The target was a thioesterase domain-containing protein from an unclassified Halomonas.

Target sequence: MAVNLNINYRLAAVAGDDLEVQTRLAELGSRSARMHQEIRRVRDDKLVVDADLTFVLLDVKANRPLAIDGELRTLLEPLVLEG

Starting minibinder sequence: MNDFELFRYRLRSNGIKSKSEAEKIFKEYKREVFKELPKMFPNNPDLLAALLKPMEVSFREMLFGAGQ

Modelled complex:
């Protein structure tokens, strides 16, 4: 479930260019996480737009927050890019 | 630069001039995520479900904001 979304538009116009969306896990809290997405222009790798989405992991069947601990945290922590 | 990526997707910028074209791109993105993301987390359906929606929400907002 999305809690907060912050988007930064860095370049005003990108017409006719190929773009690449890059997705990473940026931060891992106890009950929430932050996903970082970037859209980059392929020809020169310049940042066009980026987004930071803070979200709560949900247990789909129980419809309640899933704590990020134990095995789940072990799976996710290596994927987090610090910095 | 340390470029670790959970998912990578390519699109063309000049296809987002209309709402219907943005919706078409978004549908293709969803298909690609649904096809590729499970390969990274085999046998982890709860993890997959937890990541799918955030990826869709974030991309949709970027896509519709960037095109309009």
């Amino acid at each position: 479930m999305a809690v907060n979304l912050n988007i930064n538009y860095r370049l005003a116009a990108v017409a006719g260019d190929d773009l690449e969306v890059q997705t990473r896990l940026a931060e891992l809290g106890s009950r929430s996480a932050r996903m970082h997405q970037e859209i980059r222009r392929v020809r020169d790798d310049k940042l066009v737009v980026d987004a930071d989405l803070t979200f709560v992991l949900l247990d789909v069947k129980a419809n309640r927050p899933l704590a990020i601990d134990g095995e789940l945290r072990t799976l996710l922590e290596p994927l987090v890019l610090e910095g | 630069m340390n470029d670790f990526e959970l998912f990578r997707y390519r699109l063309r910028s000049n296809g987002i001039k209309s709402k219907s074209e943005a919706e078409k791109i978004f549908k293709e993105y969803k298909r690609e995520v649904f096809k590729e993301l499970p390969k990274m987390f085999p046998n982890n359906p709860d993890l997959l479900a937890a990541l799918l929606k955030p990826m869709e929400v974030s991309f949709r907002e970027m896509l519709f904001g960037a095109g309009q």

All structures and binding effects described here were predicted by computation, and none was measured in a laboratory.

The first mutant carried S13K. The binder's loop residue S13 hydrogen-bonded to the backbone of target V14, G16 and D17 and rested against L19. The mutation was predicted to weaken binding greatly, so the starting design remained the incumbent. No reliable complex emerged, probably because a long lysine could not reproduce the close hydrogen bonds of the serine hydroxyl.

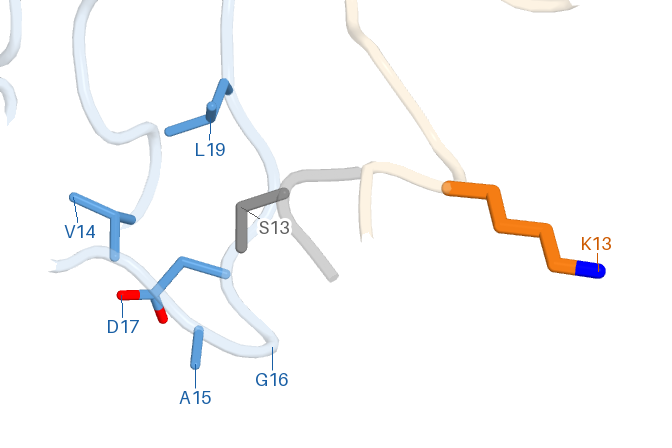
S13K overlaid on the incumbent's pose, with the old side chain in gray, the new one in orange and target V14, G16, D17 and L19 in blue. Throughout, dashed lines are the polar contacts of just the one model drawn; some don't hold up in repeat predictions, and the text doesn't count them.

L51A shortened a leucine in the binder's second helix that only grazed target M35 and F55. The predicted effect was strongly negative, and the mutant could not be placed on the target with confidence. Such light contacts did not explain the loss, although the leucine may have supported the binder's own fold.

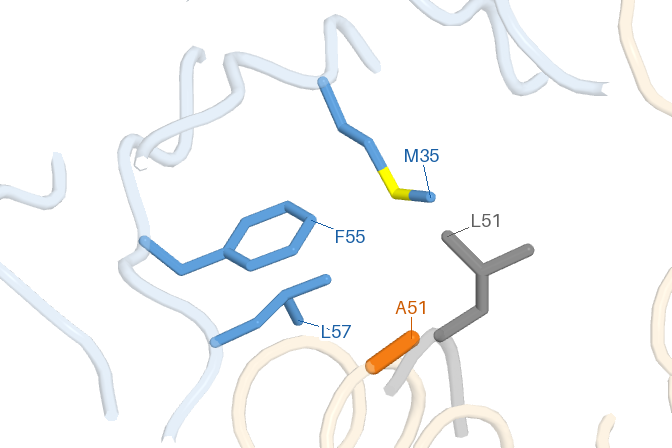
L51A beside target M35, F55 and L57.

In the same helix, P54A replaced a proline that packed against target M35 and F55. This mutant was predicted to strengthen binding and became the incumbent. Alanine kept both contacts, while binder D46 gained packing with target V60, and binder A50 with target F55. Proline lacks the backbone amide hydrogen used in helical hydrogen bonds, so its removal plausibly let the helix settle better against the target.

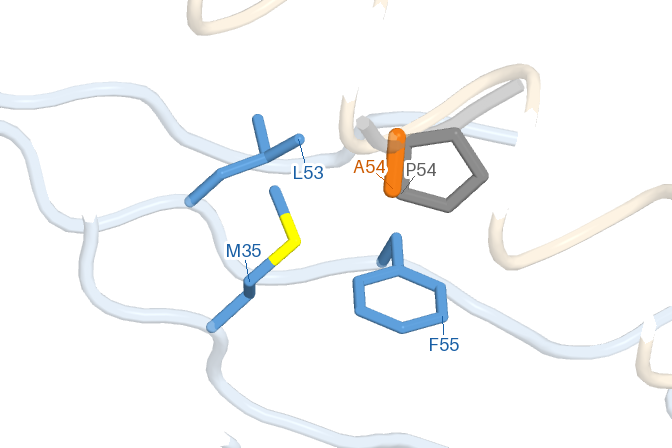
P54A with target M35, L53 and F55.

Farther along the helix, M62V changed a methionine nestled among target Q37, I39, V49, D50 and A51. Binding was predicted to weaken sharply. The mutant had no dependable bound structure. Valine, short and branched near the backbone, probably could not reach across this patch, and it is also less favorable in helices.

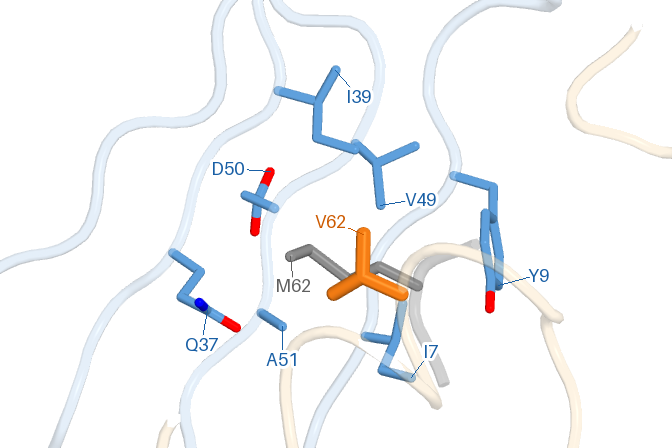
M62V among target Q37, I39, V49, D50 and A51.

F7L altered the binder's first strand, where F7 shared a backbone hydrogen bond with target T23. The predicted effect was large and negative. Leucine retained that bond, so the contacts left the result unexplained. The aromatic ring may have been needed for packing within the binder.

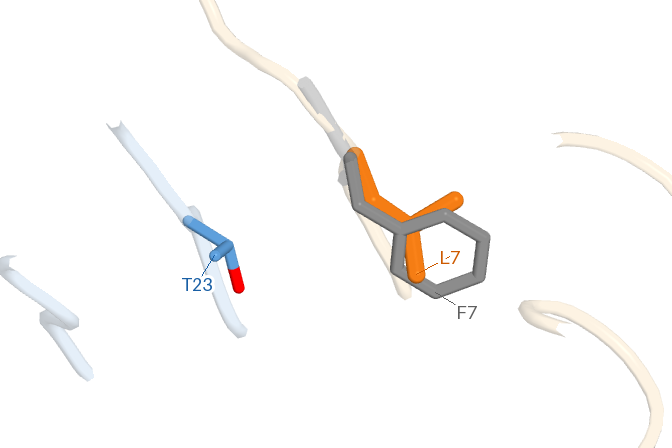
F7L next to target T23.

The next mutant combined R12K and A50R. In the binder's strand, R12 brushed target D17 and D18, while in its second helix A50 lay against target F55 and L57. Together the mutations were predicted to weaken binding severely, and no convincing complex formed. A bulky, charged arginine seemed ill suited to that hydrophobic patch, but neither mutation was tested alone.

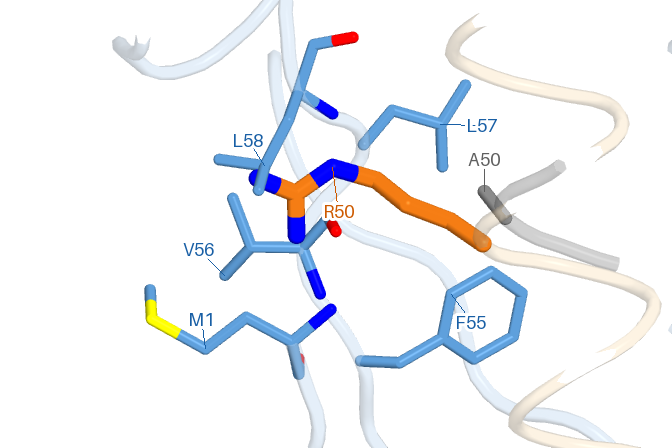
A50R overlaid on the incumbent's pose, near target F55, V56, L57 and L58.

R8Y replaced a strand arginine that packed against target E20 and Q22 and formed a salt bridge with E20. Predicted binding fell steeply, and the mutant's position on the target was uncertain. A neutral tyrosine could not supply the charge pairing, which was the likely cost.

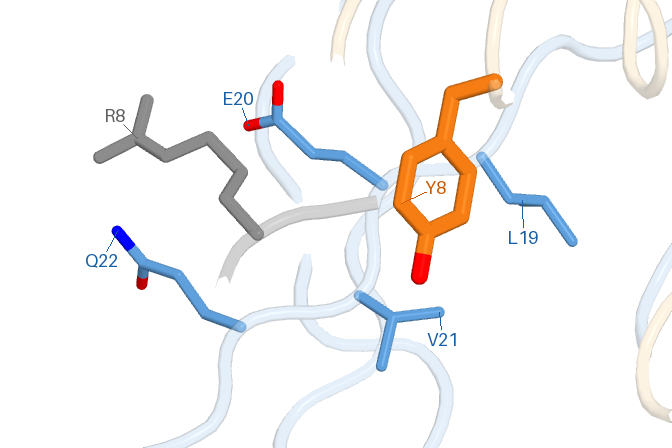
R8Y superimposed on the incumbent's pose, with target L19 through Q22.

M1G and Y9R were introduced together. The binder's terminal M1 had no lasting target contact, whereas its strand residue Y9 met target V21 through both packing and a backbone hydrogen bond. The pair had a strongly negative predicted effect and yielded no trustworthy binding arrangement. Placing a charge where a ring had covered valine was a plausible cause, though a contribution from M1G could not be excluded.

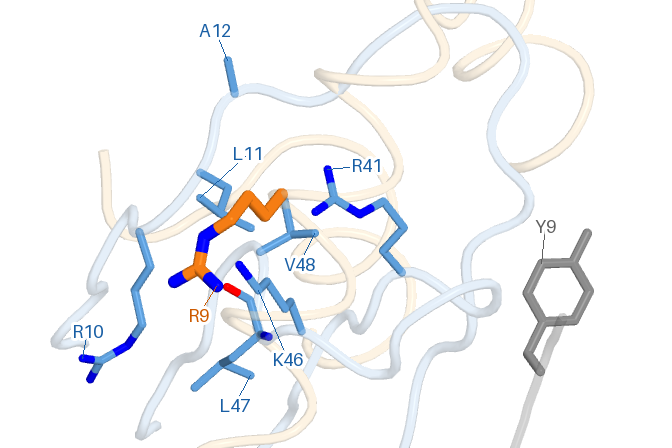
Y9R overlaid on the incumbent's pose, with target R10, L11, R41, K46 and V48 among the residues drawn.

L6H changed a leucine near the start of the binder's strand that leaned on target T23. It was predicted to weaken binding substantially. The histidine only skimmed target R24. Elsewhere, binder V57 gained contact with target L53, and binder A50 lost contact with target F55. The more polar side chain may have seated the strand less well, with effects reaching the helix.

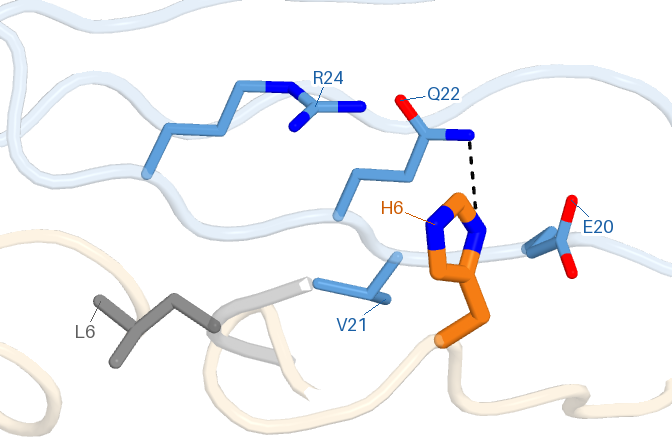
L6H with the earlier binder laid onto the mutant's pose, beside target E20, V21, Q22 and R24.

L11F enlarged a strand residue that packed against target L19 and shared a backbone hydrogen bond with it. The predicted effect was positive, and this mutant, which also carried P54A, became the incumbent. Phenylalanine preserved both interactions and reached target V21 and I39 as well. Nearby, binder S13 now bonded to the backbone of target G16 through its side chain instead of its own backbone. The larger ring probably filled the hydrophobic space more completely.

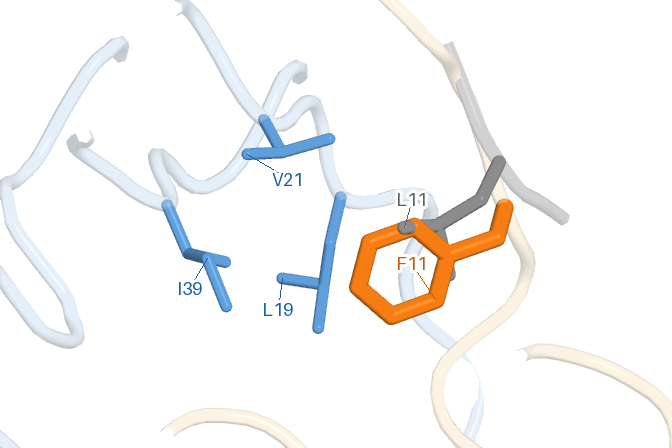
L11F against target L19, V21 and I39.

A50S added a hydroxyl to the helix alanine facing target F55 and L57. Predicted binding was essentially unchanged, and the incumbent stayed. Serine kept the packing and added a hydrogen bond to the backbone of target L58. That bond may only have repaid the cost of taking the hydroxyl out of water.

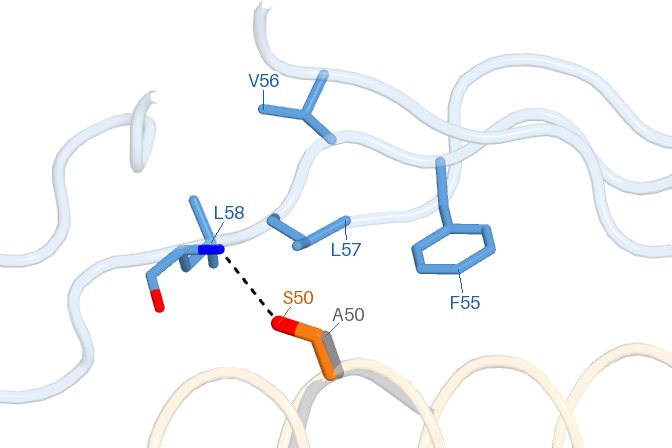
A50S alongside target F55, V56, L57 and L58.

L51A was then tried in the binder carrying P54A and L11F, where L51 made only glancing contact with target F55. The mutation was predicted to weaken binding, though less severely than before. Alanine made no persistent target contact. Binder F4, I16 and F41 gained contacts with target P78, A13 and L76, respectively, while binder F11 lost target V21. Losses in both backgrounds suggested that the leucine mattered indirectly, perhaps by bracing the binder.

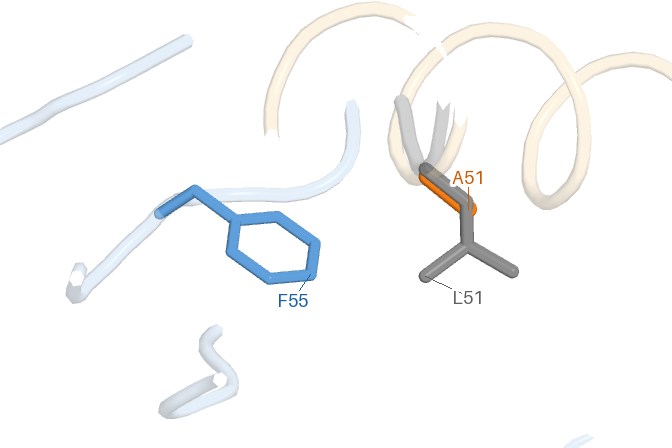
L51A near target F55.

Another mutant paired E5D with A66L. The binder's loop residue E5 touched target Q22, and A66, late in its second helix, touched target Y9. The combination was predicted to strengthen binding, and both mutations passed into the new incumbent. Binder D5 formed a salt bridge with target R24, and binder L66 covered target V48 and V49 as well as Y9. Binder L6 and F11 lost their packing with target T23 and V21, respectively. The charge pair, the wider hydrophobic contact or both could have produced the gain.

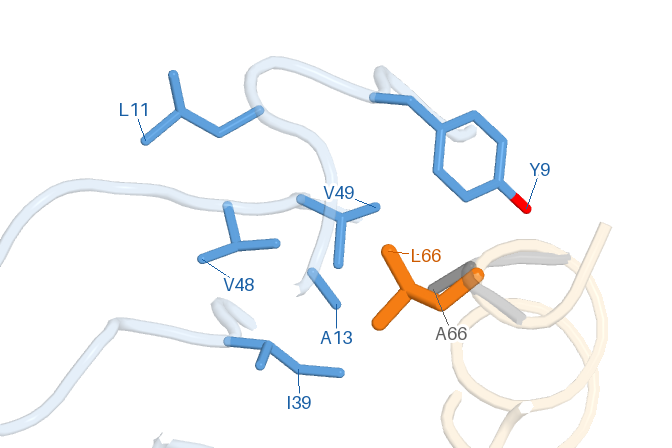
A66L amid target Y9, I39, V48 and V49.

Y9F removed the hydroxyl from the binder's strand tyrosine, which lay against target V21 and bonded to its backbone. The predicted effect was roughly neutral, and the mutation was not kept. Phenylalanine maintained both interactions, although binder D46 lost packing with target D59, and binder L66 with target V48. The hydroxyl appeared dispensable when the ring remained.

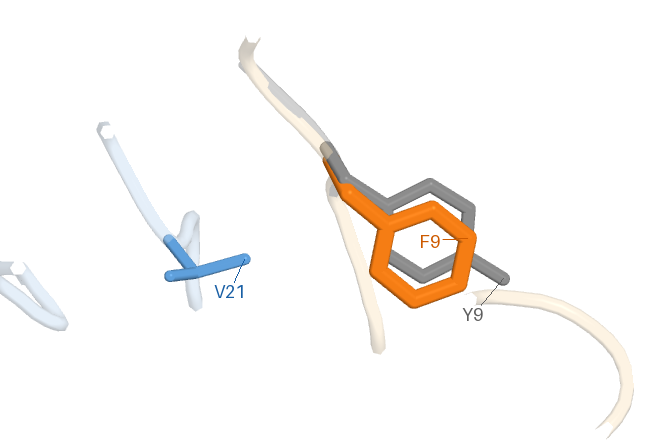
Y9F beside target V21.

R10Y and S13R were made in one mutant. In the binder's strand, R10 packed against target E20 and V42 and formed a salt bridge with E20. Binder S13 still held the backbone of target V14, G16 and D17 and touched L19. Binding was predicted to weaken drastically, and no reliable placement was found. S13R echoed the earlier lysine substitution, but removal of the salt bridge could also have contributed.

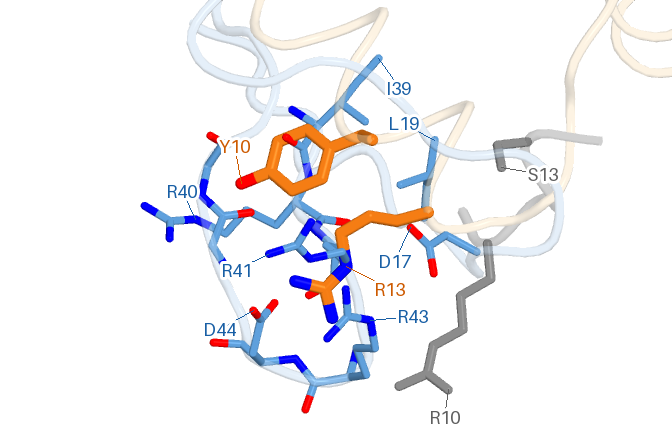
S13R and R10Y overlaid on the incumbent's pose, with target residues including D17, L19, R40, R41 and R43.

P45E replaced a proline early in the binder's second helix that had no regular contact with the target. Predicted binding scarcely moved, so the incumbent was retained. Glutamate found no steady partner either. Proline is often tolerated at the start of a helix, which may explain the contrast with P54A.

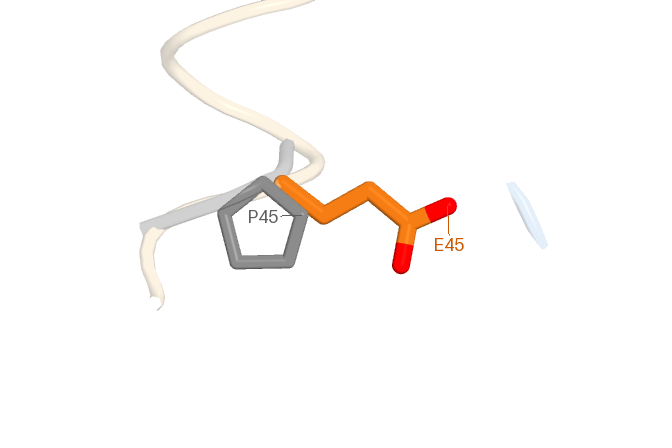
P45E, with no target residue close enough to be drawn.

Y29F and M55A changed both binder helices. Y29, in the first, touched target V21 and hydrogen-bonded to Q37, while M55, in the second, packed against target T23 and M35. Their combined predicted effect was negligible, and neither was carried forward. Binder F29 kept the packing but lost the hydrogen bond. Binder A55 kept target M35, lost T23 and gained a backbone hydrogen bond to Q37, while binder L51 settled against target F55. Gains may have offset losses, but the separate effects were unknown.

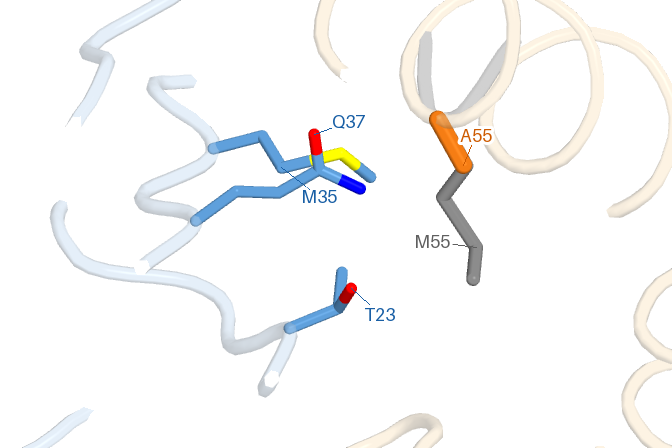
M55A with target T23, M35 and Q37.

The best design overall carried E5D, L11F, P54A and A66L. It was predicted to bind far more strongly than the starting design, and its interface was modelled with confidence.

Final sequence: MNDFDLFRYRFRSNGIKSKSEAEKIFKEYKREVFKELPKMFPNNPDLLAALLKAMEVSFREMLFGLGQ

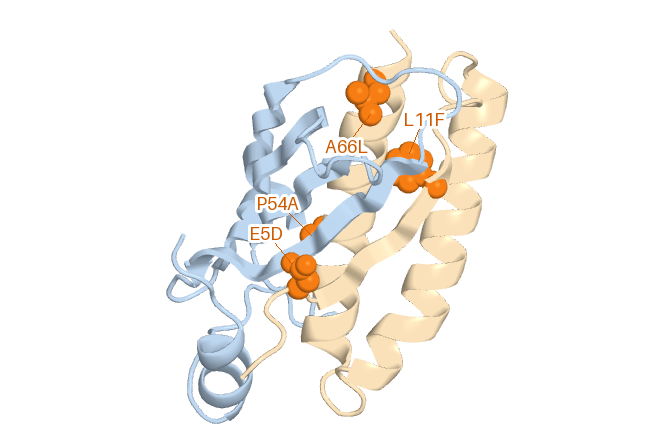
The final complex, with the target in pale blue, the binder in pale orange and the side chains changed by E5D, L11F, P54A and A66L as orange spheres.

The predictions favored a binder that paired its strand with the target backbone at L19, V21 and T23 and laid a helix across the neighboring hydrophobic surface. In and around the binder's strand, they favored leucine at 6, phenylalanine at 7, an aromatic ring at 9 and phenylalanine at 11, the last facing target L19 and I39. Arginines at binder positions 8 and 10 complemented target E20, and a small serine at 13 suited the backbone of the target loop from V14 to D17.

Along the binder's second helix, the predictions favored alanine or serine at 50, leucine at 51, alanine at 54 and a long, flexible methionine at 62. Leucine at 66, facing target Y9, V48 and V49, was favored jointly with aspartate at loop position 5, facing target R24. Binder F41, L47, S58 and F59 also contributed contacts but were never varied. The predictions argued against proline at binder position 54, long basic residues at 13, loss of the charge at 8, histidine at 6 and smaller side chains at 7, 51 or 62, even where direct contact looked sparse. Arginine at 9 or 50, against hydrophobic target residues, also appeared best avoided, although that evidence came only from double mutants.